The target was glutaminase from Leucobacter.

Target sequence: MTAERTGAAERAARACAEAAEQLRAAGVPAEALAEYVAPRRVLLWTRPATMRPLGDVWRIGPLLLGGSGELYALGRATRAAERGRPGYQSLSREERREIAAAALRGGYETGTPVNYDAVRIPLGPDESGPDPETPEAPEAPEASGAPRAPGAASADSAAPAGGPLTPSTGSTRRELPVGVADGEFRVRWRAGAPLAGAPTLRDFLAERVELLISPPF

Starting minibinder: SIEEEIEILEEILGILQKMLKYAEKIGFQDPNEDIIRFVFSLSDMVYKVEKMIDKLEFELAEQQ

Folding the sequences together gives this model.
Amino acid sequence: MTAERTGAAERAARACAEAAEQLRAAGVPAEALAEYVAPRRVLLWTRPATMRPLGDVWRIGPLLLGGSGELYALGRATRAAERGRPGYQSLSREERREIAAAALRGGYETGTPVNYDAVRIPLGPDESGPDPETPEAPEAPEASGAPRAPGAASADSAAPAGGPLTPSTGSTRRELPVGVADGEFRVRWRAGAPLAGAPTLRDFLAERVELLISPPF
Amino acid sequence: SIEEEIEILEEILGILQKMLKYAEKIGFQDPNEDIIRFVFSLSDMVYKVEKMIDKLEFELAEQQ
Repeated sequence: MTAERTGAAERAARACAEAAEQLRAAGVPAEALAEYVAPRRVLLWTRPATMRPLGDVWRIGPLLLGGSGELYALGRATRAAERGRPGYQSLSREERREIAAAALRGGYETGTPVNYDAVRIPLGPDESGPDPETPEAPEAPEASGAPRAPGAASADSAAPAGGPLTPSTGSTRRELPVGVADGEFRVRWRAGAPLAGAPTLRDFLAERVELLISPPF
Repeated sequence: SIEEEIEILEEILGILQKMLKYAEKIGFQDPNEDIIRFVFSLSDMVYKVEKMIDKLEFELAEQQ
């Protein structure tokens, strides 16, 4: 890791920690974050999907920010619920019901919104991840089923969600919403946008945190 | 009624999504700080409306 990138990482990590402290001090409501654990075949039966809680986060544009300044790329969301009576033939609807039930099995109360399939963005020196400038998928993204696919422990039971807001093949390398340009970590304002001229992570967080603390509505 | 509220929010969501697509198109053609900030703000509004719809749909399902 170059000295330039190490300095940028330290400034970005400090900005994340400061943002998290501001949000906590202001009492801004957080959302649940969990790891989706896909169904797994165990000999004679299938262990149903569940979710492993990872704590609470704030959503800030394309990012999730943890209470200690952990940074993630935004993933998907569900609402914990009982699966209910099967009777409809839509595979997409059945998948959404199974994901909602996985959140309930993970210990979330019915009705709780839960973020999942988020991707950790390493910022610390002890998180010597791949170069964000050349977005190698985070090292074999363990958040997916199939080798290097997102999210599922068993790819054969975690068909890609067909949700209307799923923009792409979430099972492949995903462009990170953050990268380094001009010596700073910067935030892409949408998929495919260049990092040149993009706001720095520090400036982005400062502005968006202010909006979360004092929303215009 | 909850169903009427959802319908209103879905109309608002459709308008915001169209505005977002247009703003993103402008930003790709001629990026500047103002349009980029506007895109982020529209994305936040879309998210908030989607959460409102999701919550109301959940409440409607619980009534049944």

All structures and effects on binding described here were predicted by computation, not measured.

## Step 1: F28W+R37D

Binder F28, in helix 1, lay against target W189, R190, G192 and A193, while R37, in helix 2, formed a salt bridge with target E207. Predicted affinity fell sharply. No reliable pose emerged, but the larger ring may have fitted poorly, or aspartate may have repelled E207.

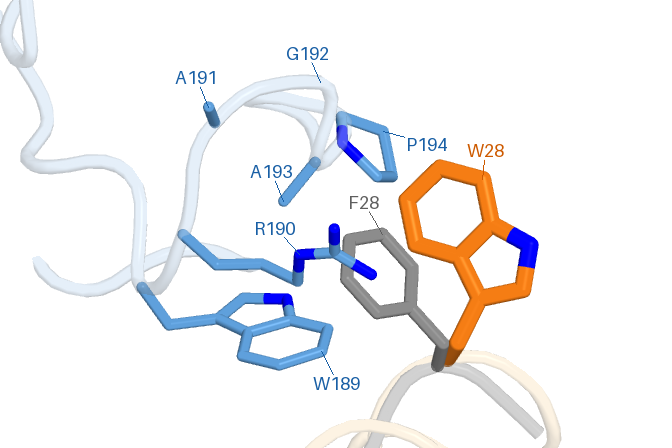
F28W beside target W189 and R190, with the old side chain gray, the new one orange and target residues blue. The close-ups each come from a single predicted structure, whose polar contacts are dashed; the text follows the consensus of the predictions, so the two can differ.

## Step 2: F28E+R37K

The same ring and salt-bridging arginine became glutamate and lysine. Expected affinity was essentially unchanged, and the starting design remained the running best. Binder E28 replaced E24 as the salt-bridge partner of target R190, while K37 touched target E207 without bridging. The new charge pair may have offset some lost contacts.

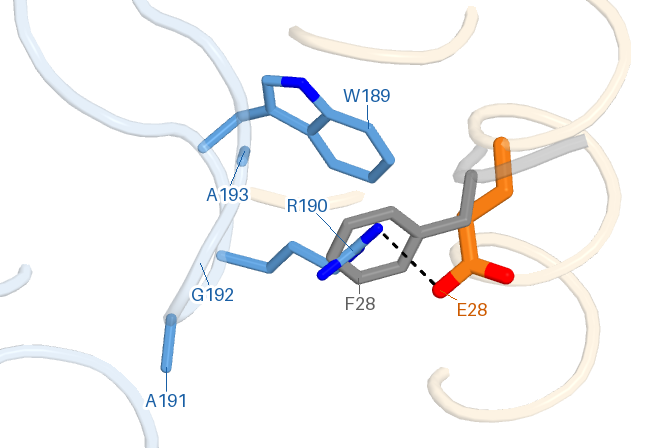
F28E near target W189, R190 and A193.

## Step 3: F40L+F58D

In helix 2, binder F40 nestled among target V187, W189, P199 and F204, and F58 rested on target R79, T110 and G111. The variant was much less likely to bind, by the model. It could not be placed reliably, plausibly because two separate patches lost aromatic packing at once.

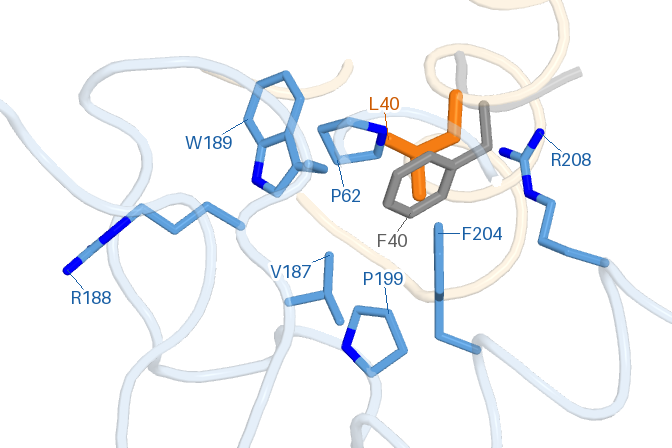
F40L among target V187, W189, P199 and F204.

## Step 4: E24D+R37V

Binder E24, in helix 1, touched target W189 and paired with R190; binder R37 paired with target E207. These swaps were expected to reduce affinity greatly. The pose was uncertain, though the shorter acid and uncharged valine could have broken both salt bridges.

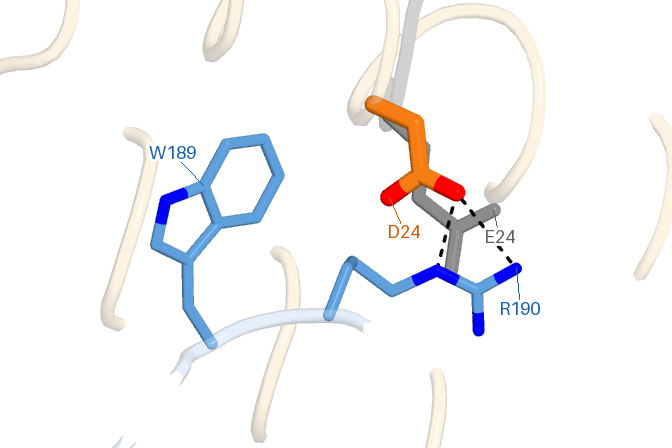
E24D beside target W189 and R190.

## Step 5: F40Q+S41A

Binder F40 occupied the hydrophobic patch around target W189 and F204, and neighboring S41 hydrogen-bonded to target R208. Modelled affinity dropped steeply, leaving no dependable pose. Polar glutamine probably suited the patch poorly, and alanine lacked serine's hydroxyl.

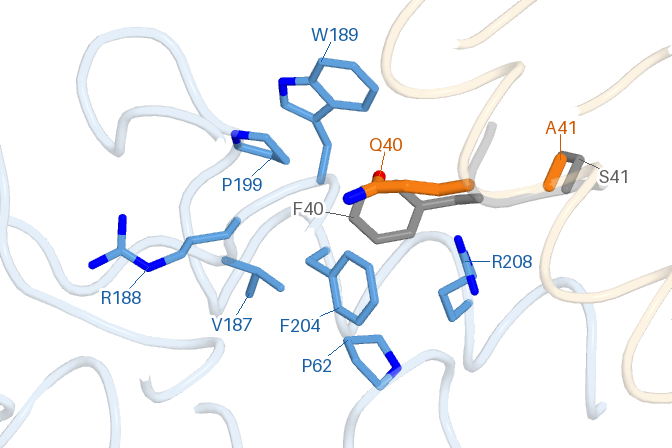
F40Q+S41A near target W189, F204 and R208.

## Step 6: F28M+F40L

Both binder phenylalanines touching target W189 became nonaromatic hydrophobic residues. Predicted affinity fell. M28 kept most contacts but lost target G192, while L40 kept target W189 and F204 but lost V187 and P199. Leucine apparently covered the patch less fully, although either swap could have contributed.

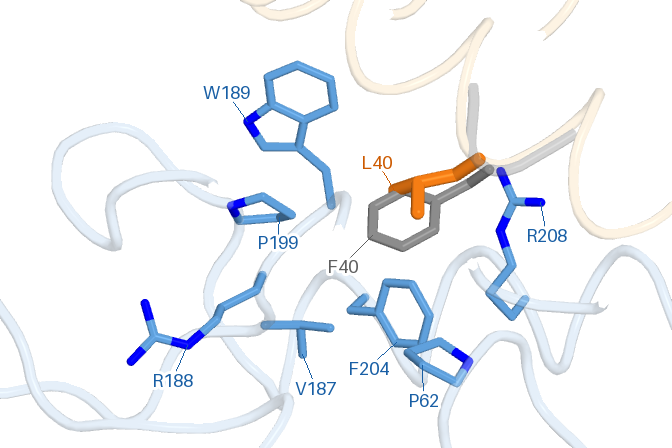
F40L with target V187, W189, P199 and F204.

## Step 7: E24R+R37M

These swaps altered the binder's salt-bridge partners for target R190 and E207. By the model, binding became far less likely. No trustworthy pose was obtained, but arginine may have repelled R190, and methionine offered E207 no opposite charge.

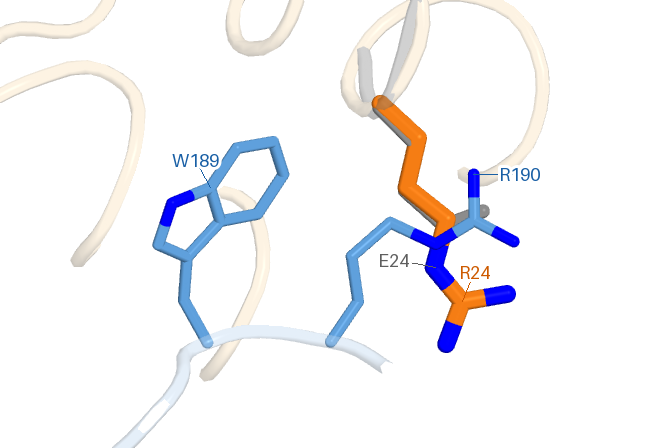
E24R beside target W189 and R190, with the variant laid onto the earlier pose.

## Step 8: E33K+K51R

In helix 2, binder E33 had no stable target contact, and K51 formed a salt bridge with target E31. Predicted affinity rose, and this variant became the running best.

K33 remained out of steady contact, and R51 only grazed target A77 and R79. Elsewhere, binder D44 gained a salt bridge with target R59, K55 settled against target R79, and Y47 traded its hydrogen bond to target E31 for packing against L74. The benefit may have come from these adjustments along the helix, but neither swap could be credited alone.

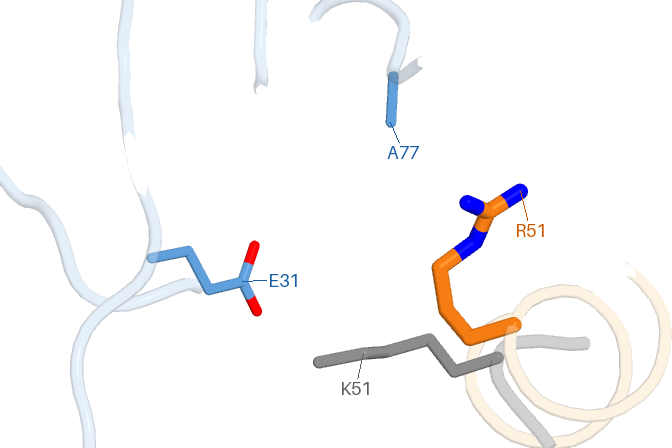
K51R near target E31 and A77.

## Step 9: R37Y+S41Y

In the running best, binder R37 paired with target E207 and shared a backbone hydrogen bond with target R208, which binder S41 brushed. The two tyrosines were expected to reduce affinity. The pose shifted: Y37 met target P199 and E207, Y41 met target L211, and Y47 left target L74. The added packing seemingly did not repay the lost polar bonds.

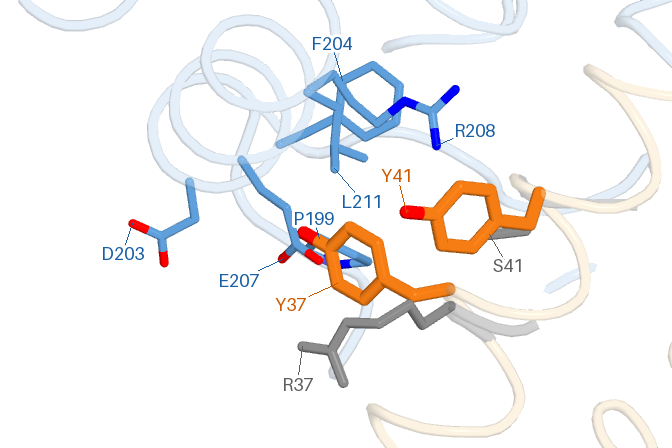
R37Y+S41Y among target P199, E207, R208 and L211.

## Step 10: F28Y+I36V

Binder F28 covered the target loop from W189 to A193, and I36, in helix 2, also leaned on W189. A large fall in predicted affinity followed. Y28 only skimmed target W189 and R190, whereas V36 contacted target W189 and P199. The hydroxyl may have displaced the ring, but the effect of shortening I36 was not separated.

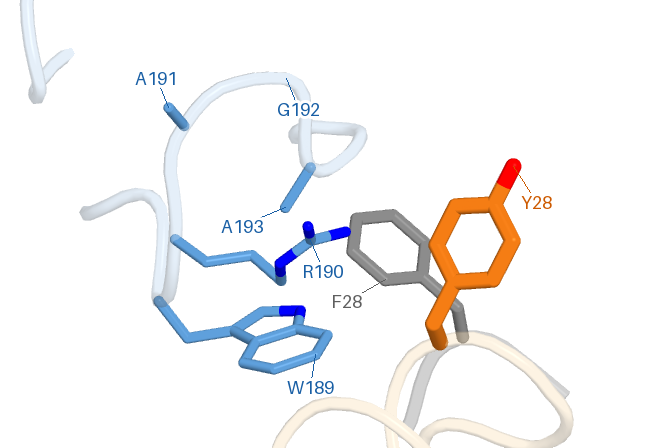
F28Y against the target loop from W189 to A193.

## Step 11: E50V+E62Q

Neither glutamate, both in binder helix 2, held a lasting target contact. The variant was more likely to bind, by the model, and became the running best, retaining E33K+K51R. The new residues also lacked steady contacts, and binder R51 came near the like-charged target R79. The contacts did not explain the gain, though reduced negative charge may have mattered.

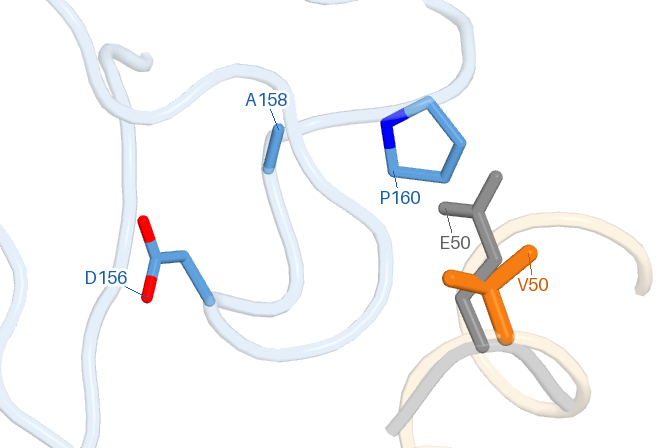
E50V with target D156, A158 and P160.

## Step 12: G27I+K55E

Binder G27, in helix 1, scarcely reached target W189, and K55 lay against target R79. Computed affinity fell substantially. I27 packed against W189 and E55 formed a salt bridge with R79, but in a different pose. Bulk in place of glycine may have forced a rearrangement that outweighed these locally attractive contacts.

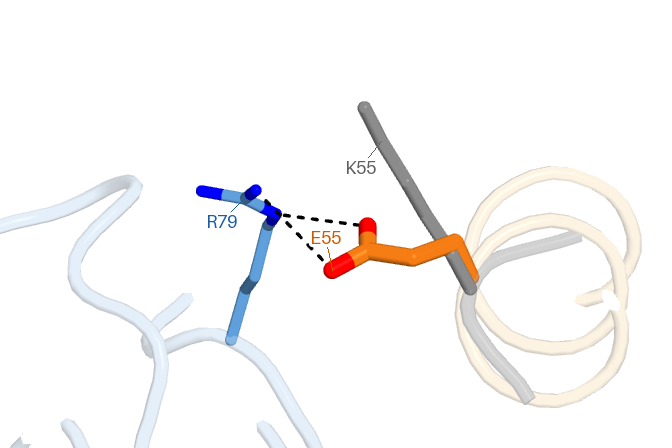
K55E beside target R79, with the old binder laid onto the new pose.

## Step 13: F40Y+E57Q

Binder F40 contacted target V187, R188, W189, P199 and F204, while E57, farther along helix 2, had no steady target partner. The model made this variant less likely to bind. Y40 hydrogen-bonded to the backbone of target V187 but packed only against W189 and F204. As with leucine, narrower coverage was a likely cost.

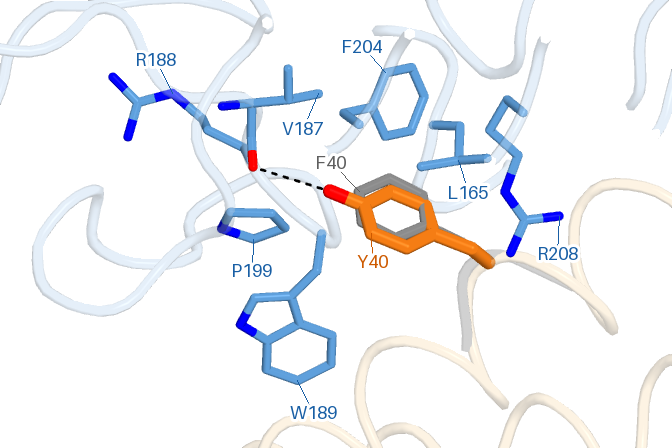
F40Y among target V187, W189 and F204.

## Step 14: N32S+V39A

Binder N32, in the loop, made no consistent target contact, and V39, in helix 2, touched target W189. The pair was expected to reduce affinity markedly. S32 stayed unengaged, A39 still touched W189, and binder F58 gained contact with target A81. These contacts left the loss unexplained, although alanine would probably bury less of the tryptophan.

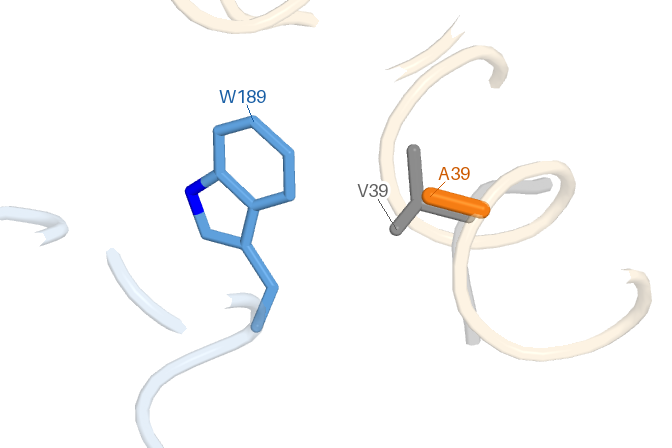
V39A beside target W189.

## Step 15: R51E+K55I

Binder R51 now paired with target E31 and sat near target R79, on which binder K55 rested. Predicted affinity fell far below that of the running best. E51 bridged to target R59 but faced the like-charged E31, binder D44 lost its bridge to R59, and I55 hardly reached R79. Repulsion and competition for R59 plausibly contributed.

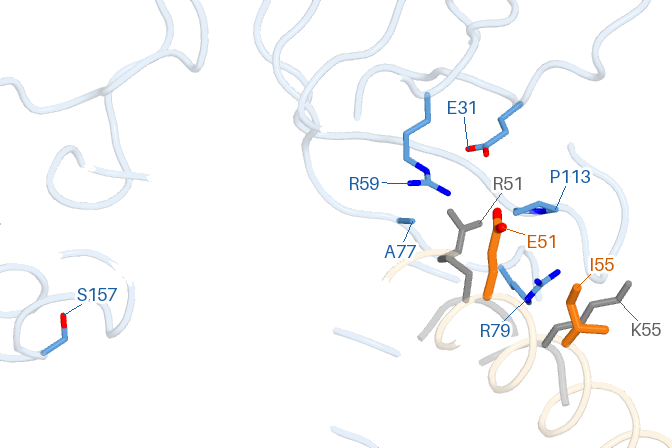
R51E+K55I near target E31, R59 and R79.

## Step 16: F28E+R51K

Binder F28 lay on target W189, R190 and A193, and R51 bridged to target E31. Binding became less likely, by the model. K51 kept that bridge, while E28 paired with R190 but gave up the other loop contacts. The pose shifted, with binder D44 bridging to target R208 and F40 leaving target R188. Because F28E had been tolerated alongside R37K, the loss probably depended on R51K or the surrounding sequence.

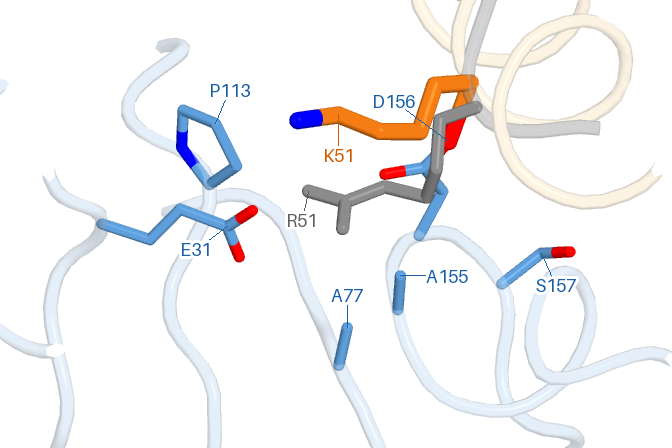
R51K near target E31, A77 and P113.

## Final design

The overall best was the step 11 design, carrying E33K+E50V+K51R+E62Q. It had a confidently modelled interface and was predicted to be far more likely to bind than the start.

Final sequence: SIEEEIEILEEILGILQKMLKYAEKIGFQDPNKDIIRFVFSLSDMVYKVVRMIDKLEFELAQQQ

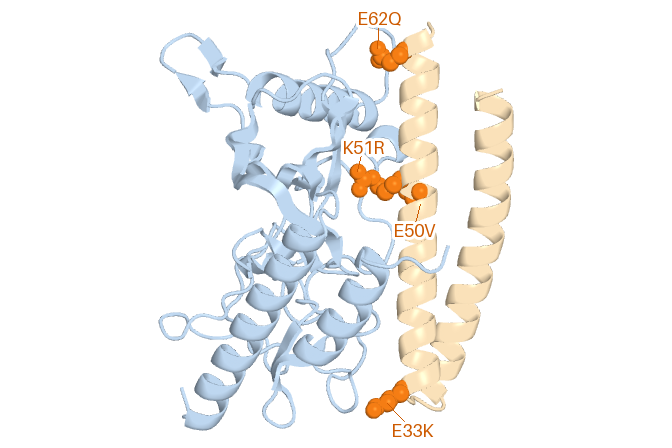
The final complex, with the target pale blue, the binder pale orange and side chains that differ from the start as orange spheres.

The predictions favored a hydrophobic cluster of binder F28, I36, V39 and F40 around target W189, with F58 on a separate patch at target R79, T110 and G111. Phenylalanine gave the broadest packing seen at position 40, whereas position 28 accepted glutamate in one setting.

Around this cluster, they favored complementary charges: acids at binder 24, 44 and 54 facing target R190, R59 and R79, and bases at binder 37 and 51 facing target E207 and E31. Binder S41 added a hydrogen bond to target R208, and Y47 packed against target R59 and L74. Both gains in predicted affinity also involved removing glutamates that had no steady target contact.

Because swaps came in pairs, individual preferences remained inferences. The predictions argued against shrinking side chains at binder 36, 39 or 40, adding polarity at 40, adding bulk at 27 or 28, shortening or reversing the acid at 24, and giving up the positive charge at 37 or 51.